# Mutating a nanobody against a sigma-70 family factor

The target is a sigma-70 family RNA polymerase sigma factor from Alkaliphilus peptidifermentans.

Target sequence: MVGYRHQISNQGGNIMGIGKFKMDTSKELQGVLSNINQLSSLRYTSSGYDASDILIDYLRAYEKAGLTEKQEKIINLVYKREYTQKEAAEILGCSQQAVQQHIKASFKKIVEAYKGDLPGEQGK

Starting nanobody, numbered sequentially: QVQLVESGGGLVQAGGSLRLSCAASGFTISSRFTAWYRQAPGKEREWVAAISPRNGYTRYADSVKGRFTISRDNAKNTVYLQMNSLKPEDTAVYYCNVDRDTSRPFSPDYWGQGTQVTVSA

Structure prediction before any mutation:
């Protein structure tokens, strides 16, 4: 638990520092994904438009990233279902190191897709 | 069939306590992110508390920190919200929401029908 999780500082329906929730780096993306369930839960509140904006940006990047089926499954197991990487490896029948490498590759793809989706930057 | 049923609401005087239950049938609650929300008449819905699926990490809205405790009993397939030191402003319908499971960030969740909590001055 401790080694993979970033806590989002929020106060009952507001996400502090909306301009601070970027996904320009793998570290920033780790923060979003480690808190994906909490962010998703905030969508159902009056202050949830900020959480929804972050999640919409993530979804767009995710859809454009071109993750393999295995990479999608790993992201779901580790971040949505909150299995450890070891548990995900056991479920998938591969090594923990392979899971870690798939996550690293997935993060690279998502970050690159997010950066390519920035307003006014595409198709020039 | 799949259901979430909230219970434990009622009328209580300020300073009192209630324990809400969110009981799942038709699916297993133990590995799922669960959150409580509340909505008072004429007000917008407010997030109250949440519990993480595996490690049981809990989070609370500032308005309820130190007074409310969320917990999970996997054997009973139930999540609880213990509400102490209740105030009139806690009056609302309380709803339980459980993550449905998906390979995607957005998916439909399971919702209960709600349970009324009324705190008199």
């Amino acid at each position: 638990m401790v080694g993979y999780r970033h806590q989002i500082s929020n106060q009952g329906g507001n996400i502090m520092g909306i301009g601070k929730f970027k996904m320009d780096t793998s570290k920033e993306l780790q923060g979003v994904l480690s808190n994906i369930n909490q962010l998703s839960s905030l969508r159902y509140t009056s202050s949830g438009y900020d959480a929804s904006d972050i999640l919409i940006d993530y979804l767009r990047a995710y859809e454009k990233a071109g993750l393999t089926e295995k990479q999608e499954k790993i992201i779901n197991l580790v971040y949505k279902r909150e299995y450890t990487q070891k548990e995900a490896a056991e479920i998938l029948g591969c090594s923990q190191q392979a899971v870690q490498q798939h996550i690293k590759a997935s993060f690279k793809k998502i970050v690159e897709a997010y950066k390519g989706d920035l307003p006014g930057e595409q198709g020039k | 069939q799949v259901q979430l049923v909230e219970s434990g609401g009622g009328l209580v005087q300020a300073g009192g306590s209630l324990r809400l239950s969110c009981a799942a049938s038709g699916f297993t609650i133990s590995s799922r992110f669960t959150a409580w929300y509340r909505q008072a008449p004429g007000k917008e819905r407010e997030w109250v508390a949440a519990i993480s699926p595996r490690n049981g990490y809990t989070r609370y809205a500032d308005s309820v920190k130190g007074r409310f405790t969320i917990s999970r009993d996997n054997a009973k397939n139930t999540v609880y919200l213990q509400m102490n030191s209740l105030k009139p402003e806690d009056t609302a319908v309380y709803y339980c929401n459980v993550d449905r499971d998906t390979s995607r960030p957005f998916s439909p969740d399971y919702w209960g029908q709600g349970t009324q909590v009324t705190v008199s001055a």

All structures and binding outcomes here are computed predictions rather than laboratory measurements.

## S52A

Q: What does removing a hydroxyl from CDR2 with S52A do?

A: It is predicted to destabilize the complex severely. Binder S52 only grazes target E82, and the variant cannot be placed reliably, so contacts do not explain the loss. The starting design stays.

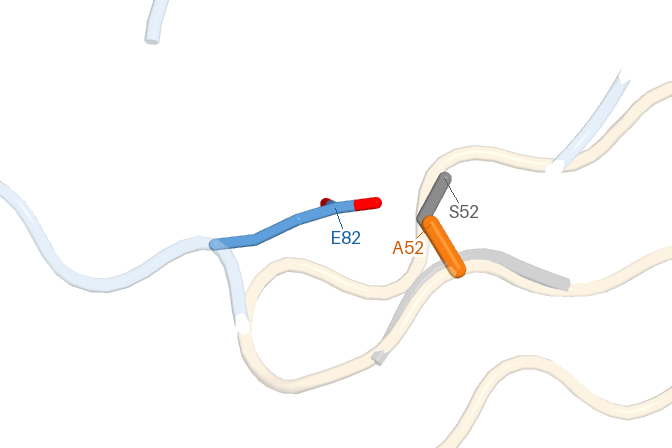
S52A overlaid on the earlier pose near target E82, with the old side chain gray, the new one orange and the target blue. Only one of the repeated predictions is pictured each time, with dashes for its possible hydrogen bonds; the discussion ignores those that don't recur across predictions.

## R59W+S103W

Q: How do two tryptophans, R59W in CDR2 and S103W in CDR3, fare?

A: They outperform the start in silico and are carried forward. Marginal contacts become packing: binder W59 against target N10 and Q38, binder W103 against target Y62 and N76. Binder P105 also gains a backbone hydrogen bond to target R43. The broad rings probably cover more surface, though neither is tested alone.

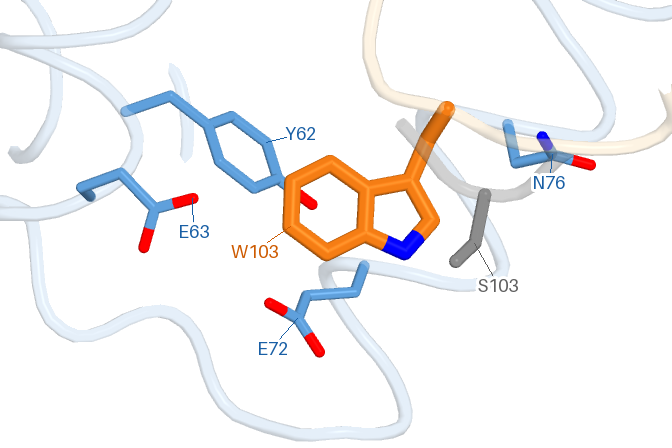
S103W beside target Y62, E63, E72 and N76.

## Y57S+W103N

Q: What if Y57S+W103N puts small polar residues in CDR2 and CDR3?

A: Predicted binding is about the same, and the running best stands. Binder position 57 gives up faint contacts with target R5 and Q7. Binder position 103 trades target Y62 and N76 for E72 and K73, charged partners that may suit an amide.

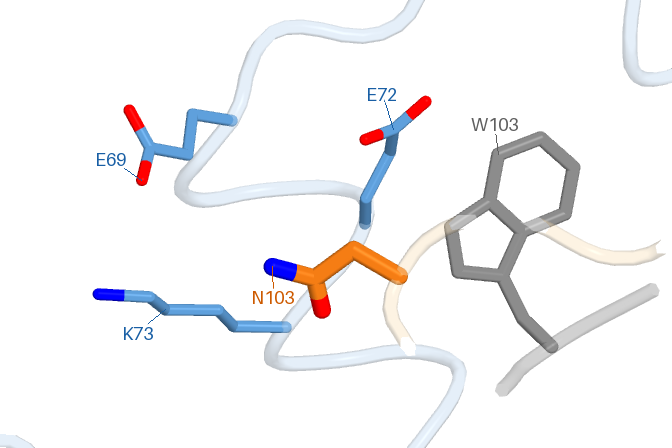
W103N near target E69, E72 and K73, with the old binder overlaid on the new pose.

## S52G+P105F+D109V

Q: What comes of S52G in CDR2 with P105F+D109V in CDR3?

A: The calculation favors the trio, which becomes the running best. Binder P105 lay against target L55 and hydrogen-bonded to R43. In a shifted pose, binder F105 nestles among target I36, Y58, I75 and K80, a largely hydrophobic setting suited to a ring. Binder V109 packs against target Y44, replacing aspartate's hydrogen bond there and salt bridge to R43. Binder G52 still skims target E82, while framework W47 gains contacts with target Q38, S41 and L42. No single mutation can take the credit.

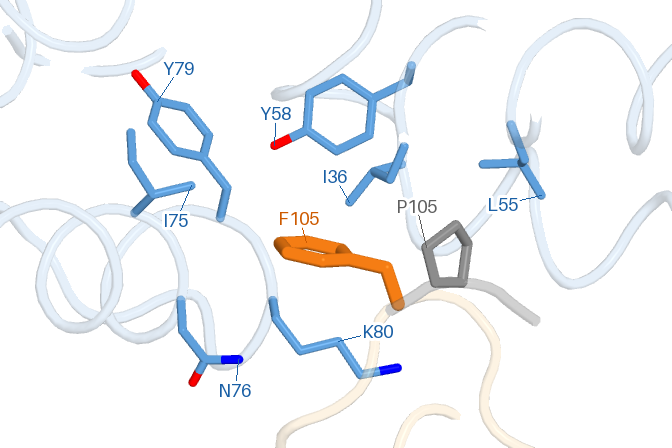
P105F among target I36, L55, Y58, I75 and K80.

## F106D

Q: What follows when F106D swaps a CDR3 ring for an acid?

A: It is predicted to boost binding and joins the running best. Binder F106 touched target R43, L55, I56 and L59, whereas D106 keeps only target L59. Reduced packing does not explain the gain. The acid might suit nearby target R43, but no salt bridge appears.

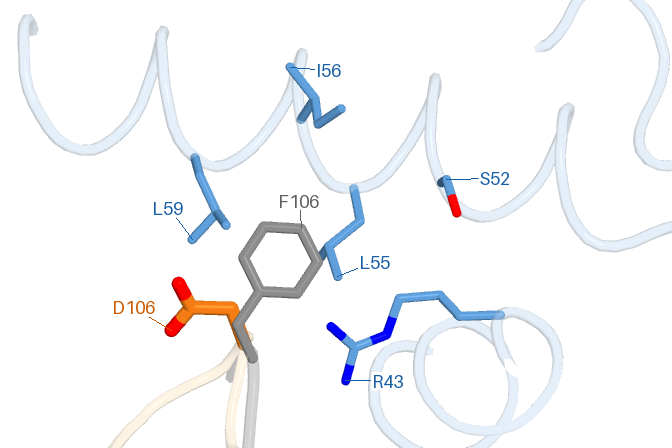
F106D beside target R43, L55, I56 and L59.

## G52R

Q: How does G52R, a long cation in CDR2, compare?

A: It underperforms greatly in silico and is dropped. Where glycine merely brushed target E82, arginine forms a salt bridge and also hydrogen-bonds to the target S34 backbone. However, binder W47 loses target S41, and binder P53 loses target R81. The added bulk may dislodge more valuable contacts.

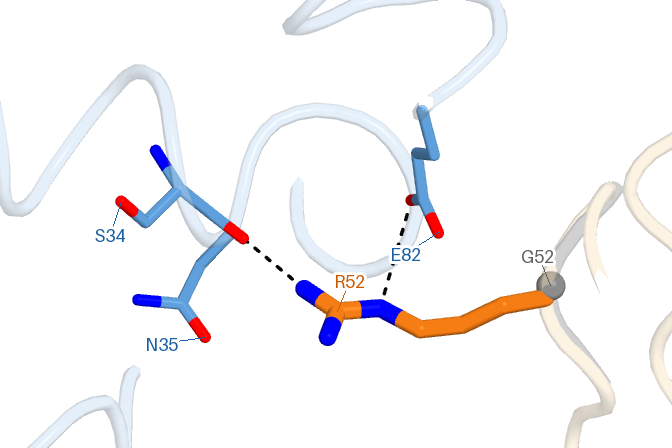
G52R near target S34, N35 and E82.

## F105L+S107A

Q: What happens when F105L+S107A trims two CDR3 side chains?

A: Predicted binding diminishes sharply, so neither is kept. The pose shifts, and binder position 105 leaves the pocket around target I36, Y58, I75 and Y79 for R43, L55 and L59. Binder position 107 loses its backbone hydrogen bond to target R43, and some framework contacts disappear. Leucine may fill the pocket poorly, though either mutation could be responsible.

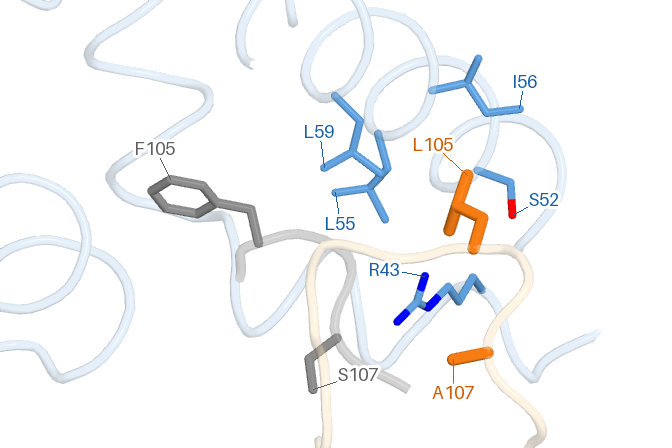
F105L+S107A near target R43, L55 and L59, with the old binder overlaid on the new pose.

## Y57I

Q: What does Y57I, a branched hydrophobe in CDR2, change?

A: The calculation is essentially indifferent, and tyrosine stays. Binder Y57 rested on target R5, while isoleucine just reaches target E82. Framework E44 also loses its hydrogen bond to target S46. Neither lost contact seems decisive.

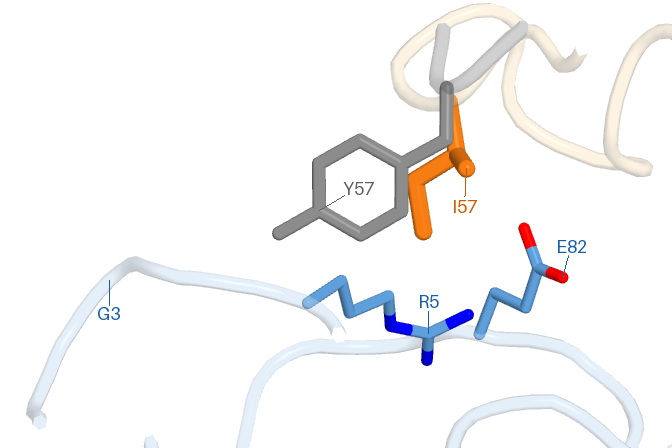
Y57I with target G3, R5 and E82.

## R54E+T102I+D106F

Q: How does R54E in CDR2 combine with T102I+D106F in CDR3?

A: The set is strongly disfavored by the calculation and discarded. The nanobody adopts a different pose, and its position 54 loses a salt bridge to target E87. Binder position 102 moves from the fringe of target K80 and R81 onto I36, S40 and L55, while binder position 106 leaves target L59. Charge reversal is one plausible cause.

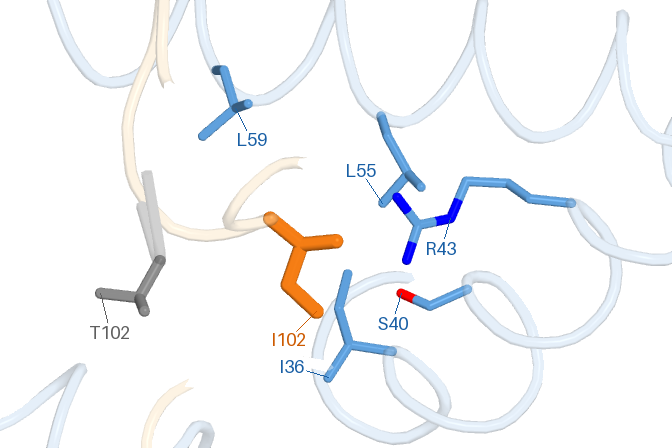
T102I near target I36, S40 and L55, with the old binder overlaid on the new pose.

## P53W+R54Y+T102D

Q: What about aromatic P53W+R54Y in CDR2, plus T102D in CDR3?

A: The variant underperforms by a wide margin in silico and is set aside. Previously, binder P53 and R54 together covered target R81, E82, Y83 and E87, and binder T102 grazed target K80 and R81. The rings may fit this charged patch poorly, but no dependable pose shows it.

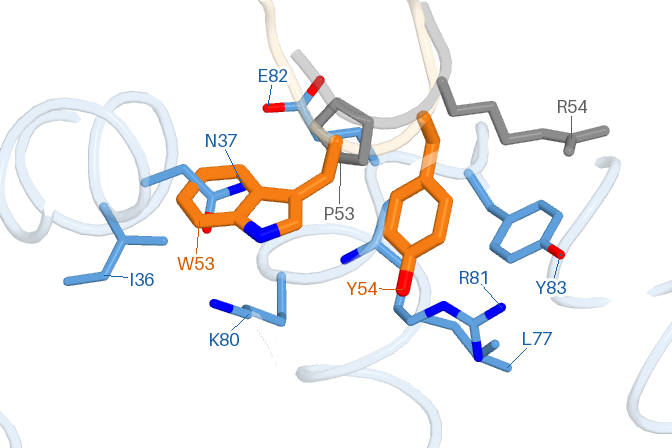
P53W+R54Y overlaid on the earlier pose near target R81, E82 and Y83.

## P53A+R54M+D99K

Q: Where does P53A+R54M in CDR2, with D99K in CDR3, lead?

A: It is predicted to destabilize the complex greatly, leaving the running best unchanged. Binder A53 and M54 make backbone hydrogen bonds to target E82 and R81, respectively, but the E87 salt bridge goes. Binder K99 forfeits aspartate's bridge to target K80, instead hydrogen-bonding to target S40 near the like-charged R43. Binder W103 also loses packing. Disrupted charge pairing probably contributes.

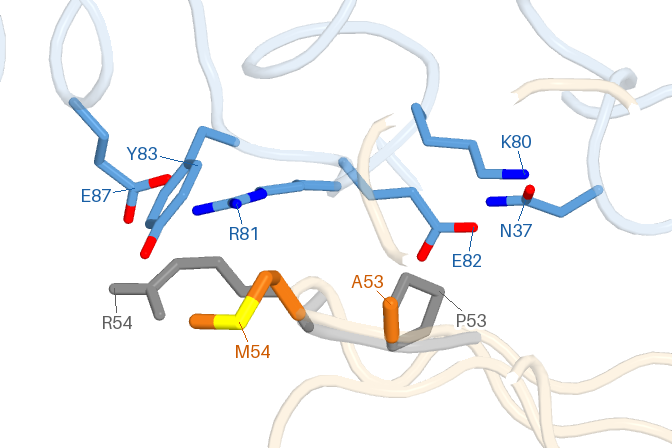
P53A+R54M beside target R81, E82, Y83 and E87.

## P53R+Y57L+T102M

Q: How do P53R+Y57L in CDR2 and T102M in CDR3 perform?

A: They markedly diminish predicted binding and are not retained. Binder R53 keeps proline's partners and adds hydrogen bonds, but brings positive charge near target K80, possibly causing repulsion. Binder position 57 leaves target R5, and binder position 102 remains peripheral. Meanwhile, binder R54 loses its bridge to target E87, and binder F105 loses target I75 and Y79.

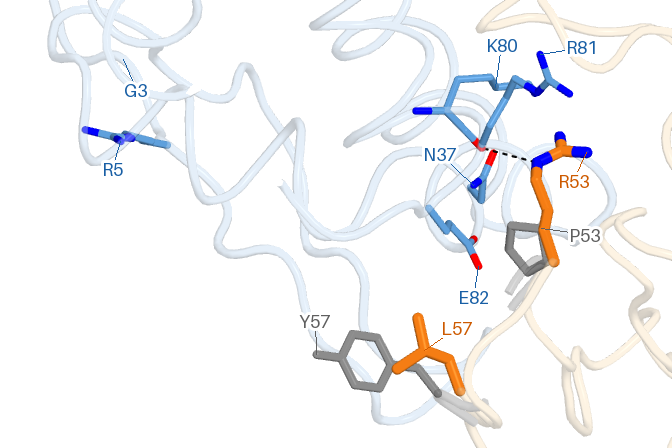
P53R+Y57L with target R5, K80, R81 and E82.

## P53N+R54L

Q: What results from an amide and a hydrophobe in CDR2, P53N+R54L?

A: The pair underperforms in silico and is dropped. Binder N53 adds hydrogen bonds to target K80 and E82. Binder L54 lies against target R81 and Y83 but cannot replace arginine's salt bridge to E87, a loss that may outweigh the new bonds.

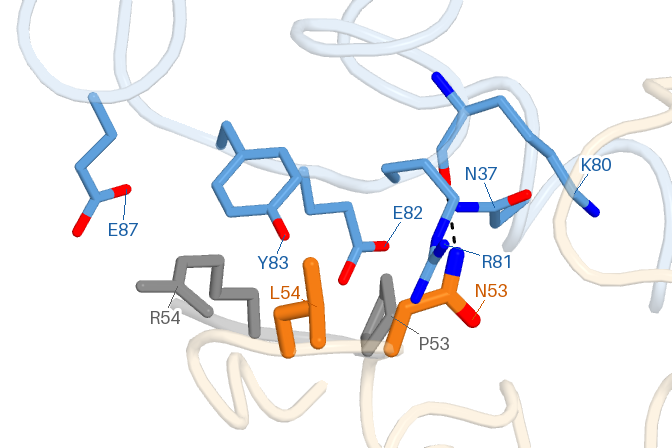
P53N+R54L near target K80, E82, Y83 and E87.

## R54I+V109D

Q: What if R54I in CDR2 accompanies V109D, restoring a CDR3 aspartate?

A: The calculation heavily disfavors them, and neither is kept. They remove the binder's charged partner for target E87 and its valine against target Y44. The new pose is too uncertain to separate their effects.

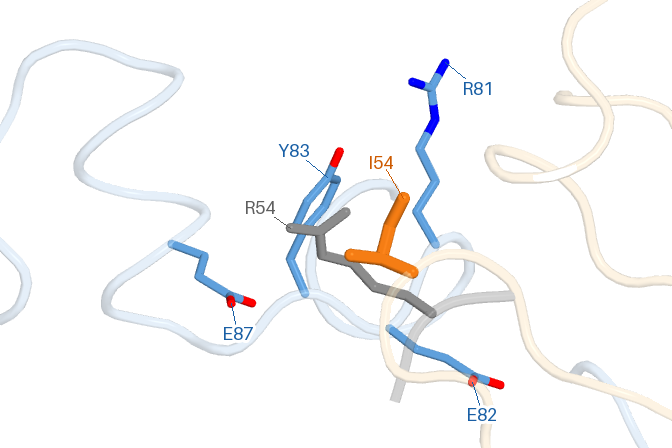
R54I beside target R81, E82, Y83 and E87.

## R54E

Q: What does the CDR2 charge reversal R54E do alone?

A: It is predicted to diminish binding drastically, so arginine stays. Binder R54 lay along target E82 and Y83 and paired with E87. Glutamate would probably repel both acids, although no reliable pose emerges. Every tested replacement of this arginine accompanies a predicted loss, suggesting its charge matters.

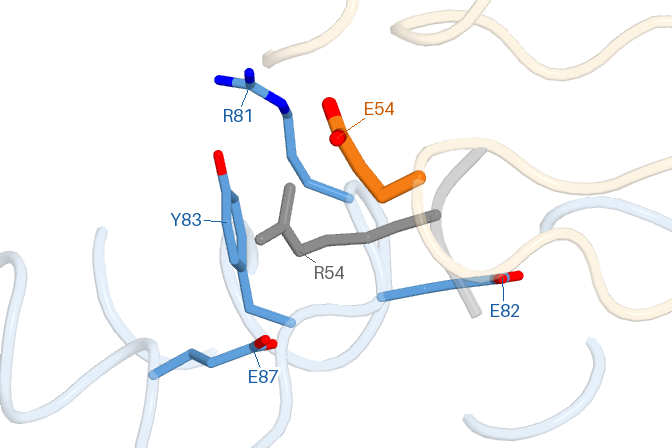
R54E overlaid on the earlier pose near target E82, Y83 and E87.

## F33L+G52D

Q: How does F33L in CDR1 fare with G52D in CDR2?

A: The modelled complex is strongly destabilized, and both are discarded. New contacts cannot be assigned. Leucine removes a ring that covered target N37, Q38 and S41, while aspartate adds negative charge where glycine bordered target E82. Either could be costly.

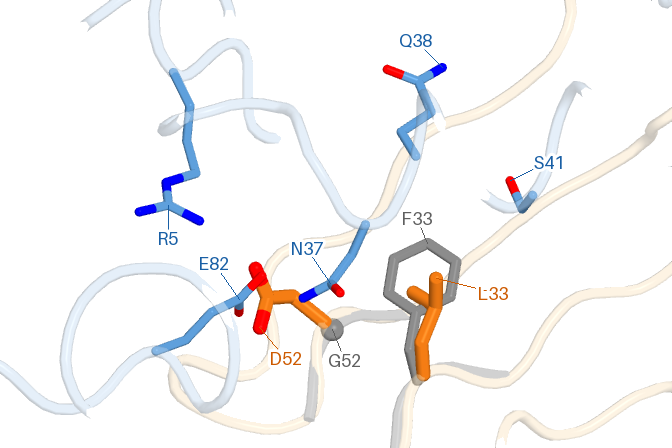
F33L+G52D overlaid on the earlier pose near target N37, Q38, S41 and E82.

## S107D

Q: What does S107D, another acid in CDR3, bring?

A: It underperforms severely in silico, so serine remains. The backbone hydrogen bond to target R43 disappears and the pose shifts, separating binder W47 from target Q38 and S41. New contacts, including a salt bridge from binder D101 to target R81, apparently cannot compensate. Since the alanine variant also loses the R43 bond, serine may help shape the loop.

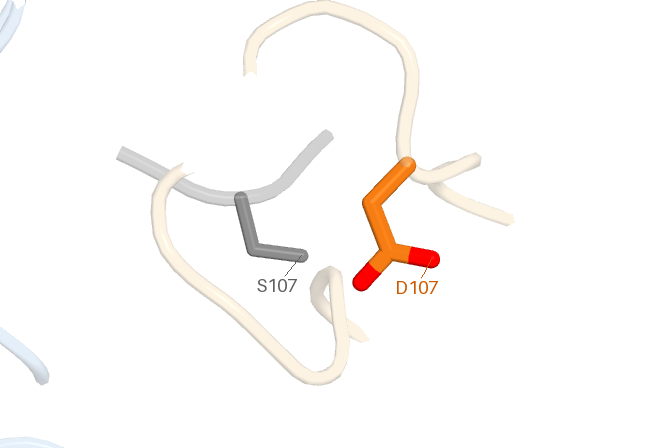
S107D, with the old binder overlaid on the new pose.

## S52G+R59W+S103W+P105F+F106D+D109V

The overall best design carries these mutations and far outperforms the start in silico, with a confidently predicted interface.

Final sequence: QVQLVESGGGLVQAGGSLRLSCAASGFTISSRFTAWYRQAPGKEREWVAAIGPRNGYTWYADSVKGRFTISRDNAKNTVYLQMNSLKPEDTAVYYCNVDRDTWRFDSPVYWGQGTQVTVSA

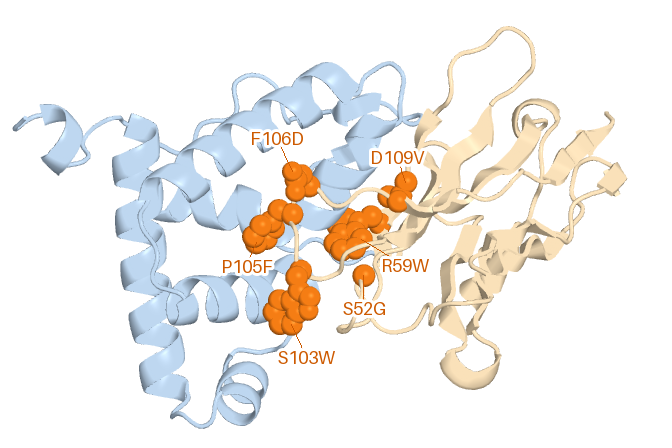
The whole final complex, target pale blue and binder pale orange, with side chains that differ from the start as orange spheres.

## What this target wants from a binder

In CDR3, the predictions favor aromatic F105 in the pocket around target I36, Y58 and I75, acidic D99 opposite target K80, and V109 against target Y44, although none is tested alone. Single mutations support aspartate over phenylalanine at binder position 106 and serine over aspartate at 107.

In CDR2, they favor tiny G52, P53 and positively charged R54 facing target E82 and E87. Binder W59 and W103 are favored as a pair, though positions 57 and 103 tolerate some change. Binder aromatics F33, Y37, W47 and W111 cover the target stretch from N37 to T45.

The predictions argue against bulk at binder position 52, removing the charge at 54, and gaining new polar contacts at the expense of binder W47's hold on target S41.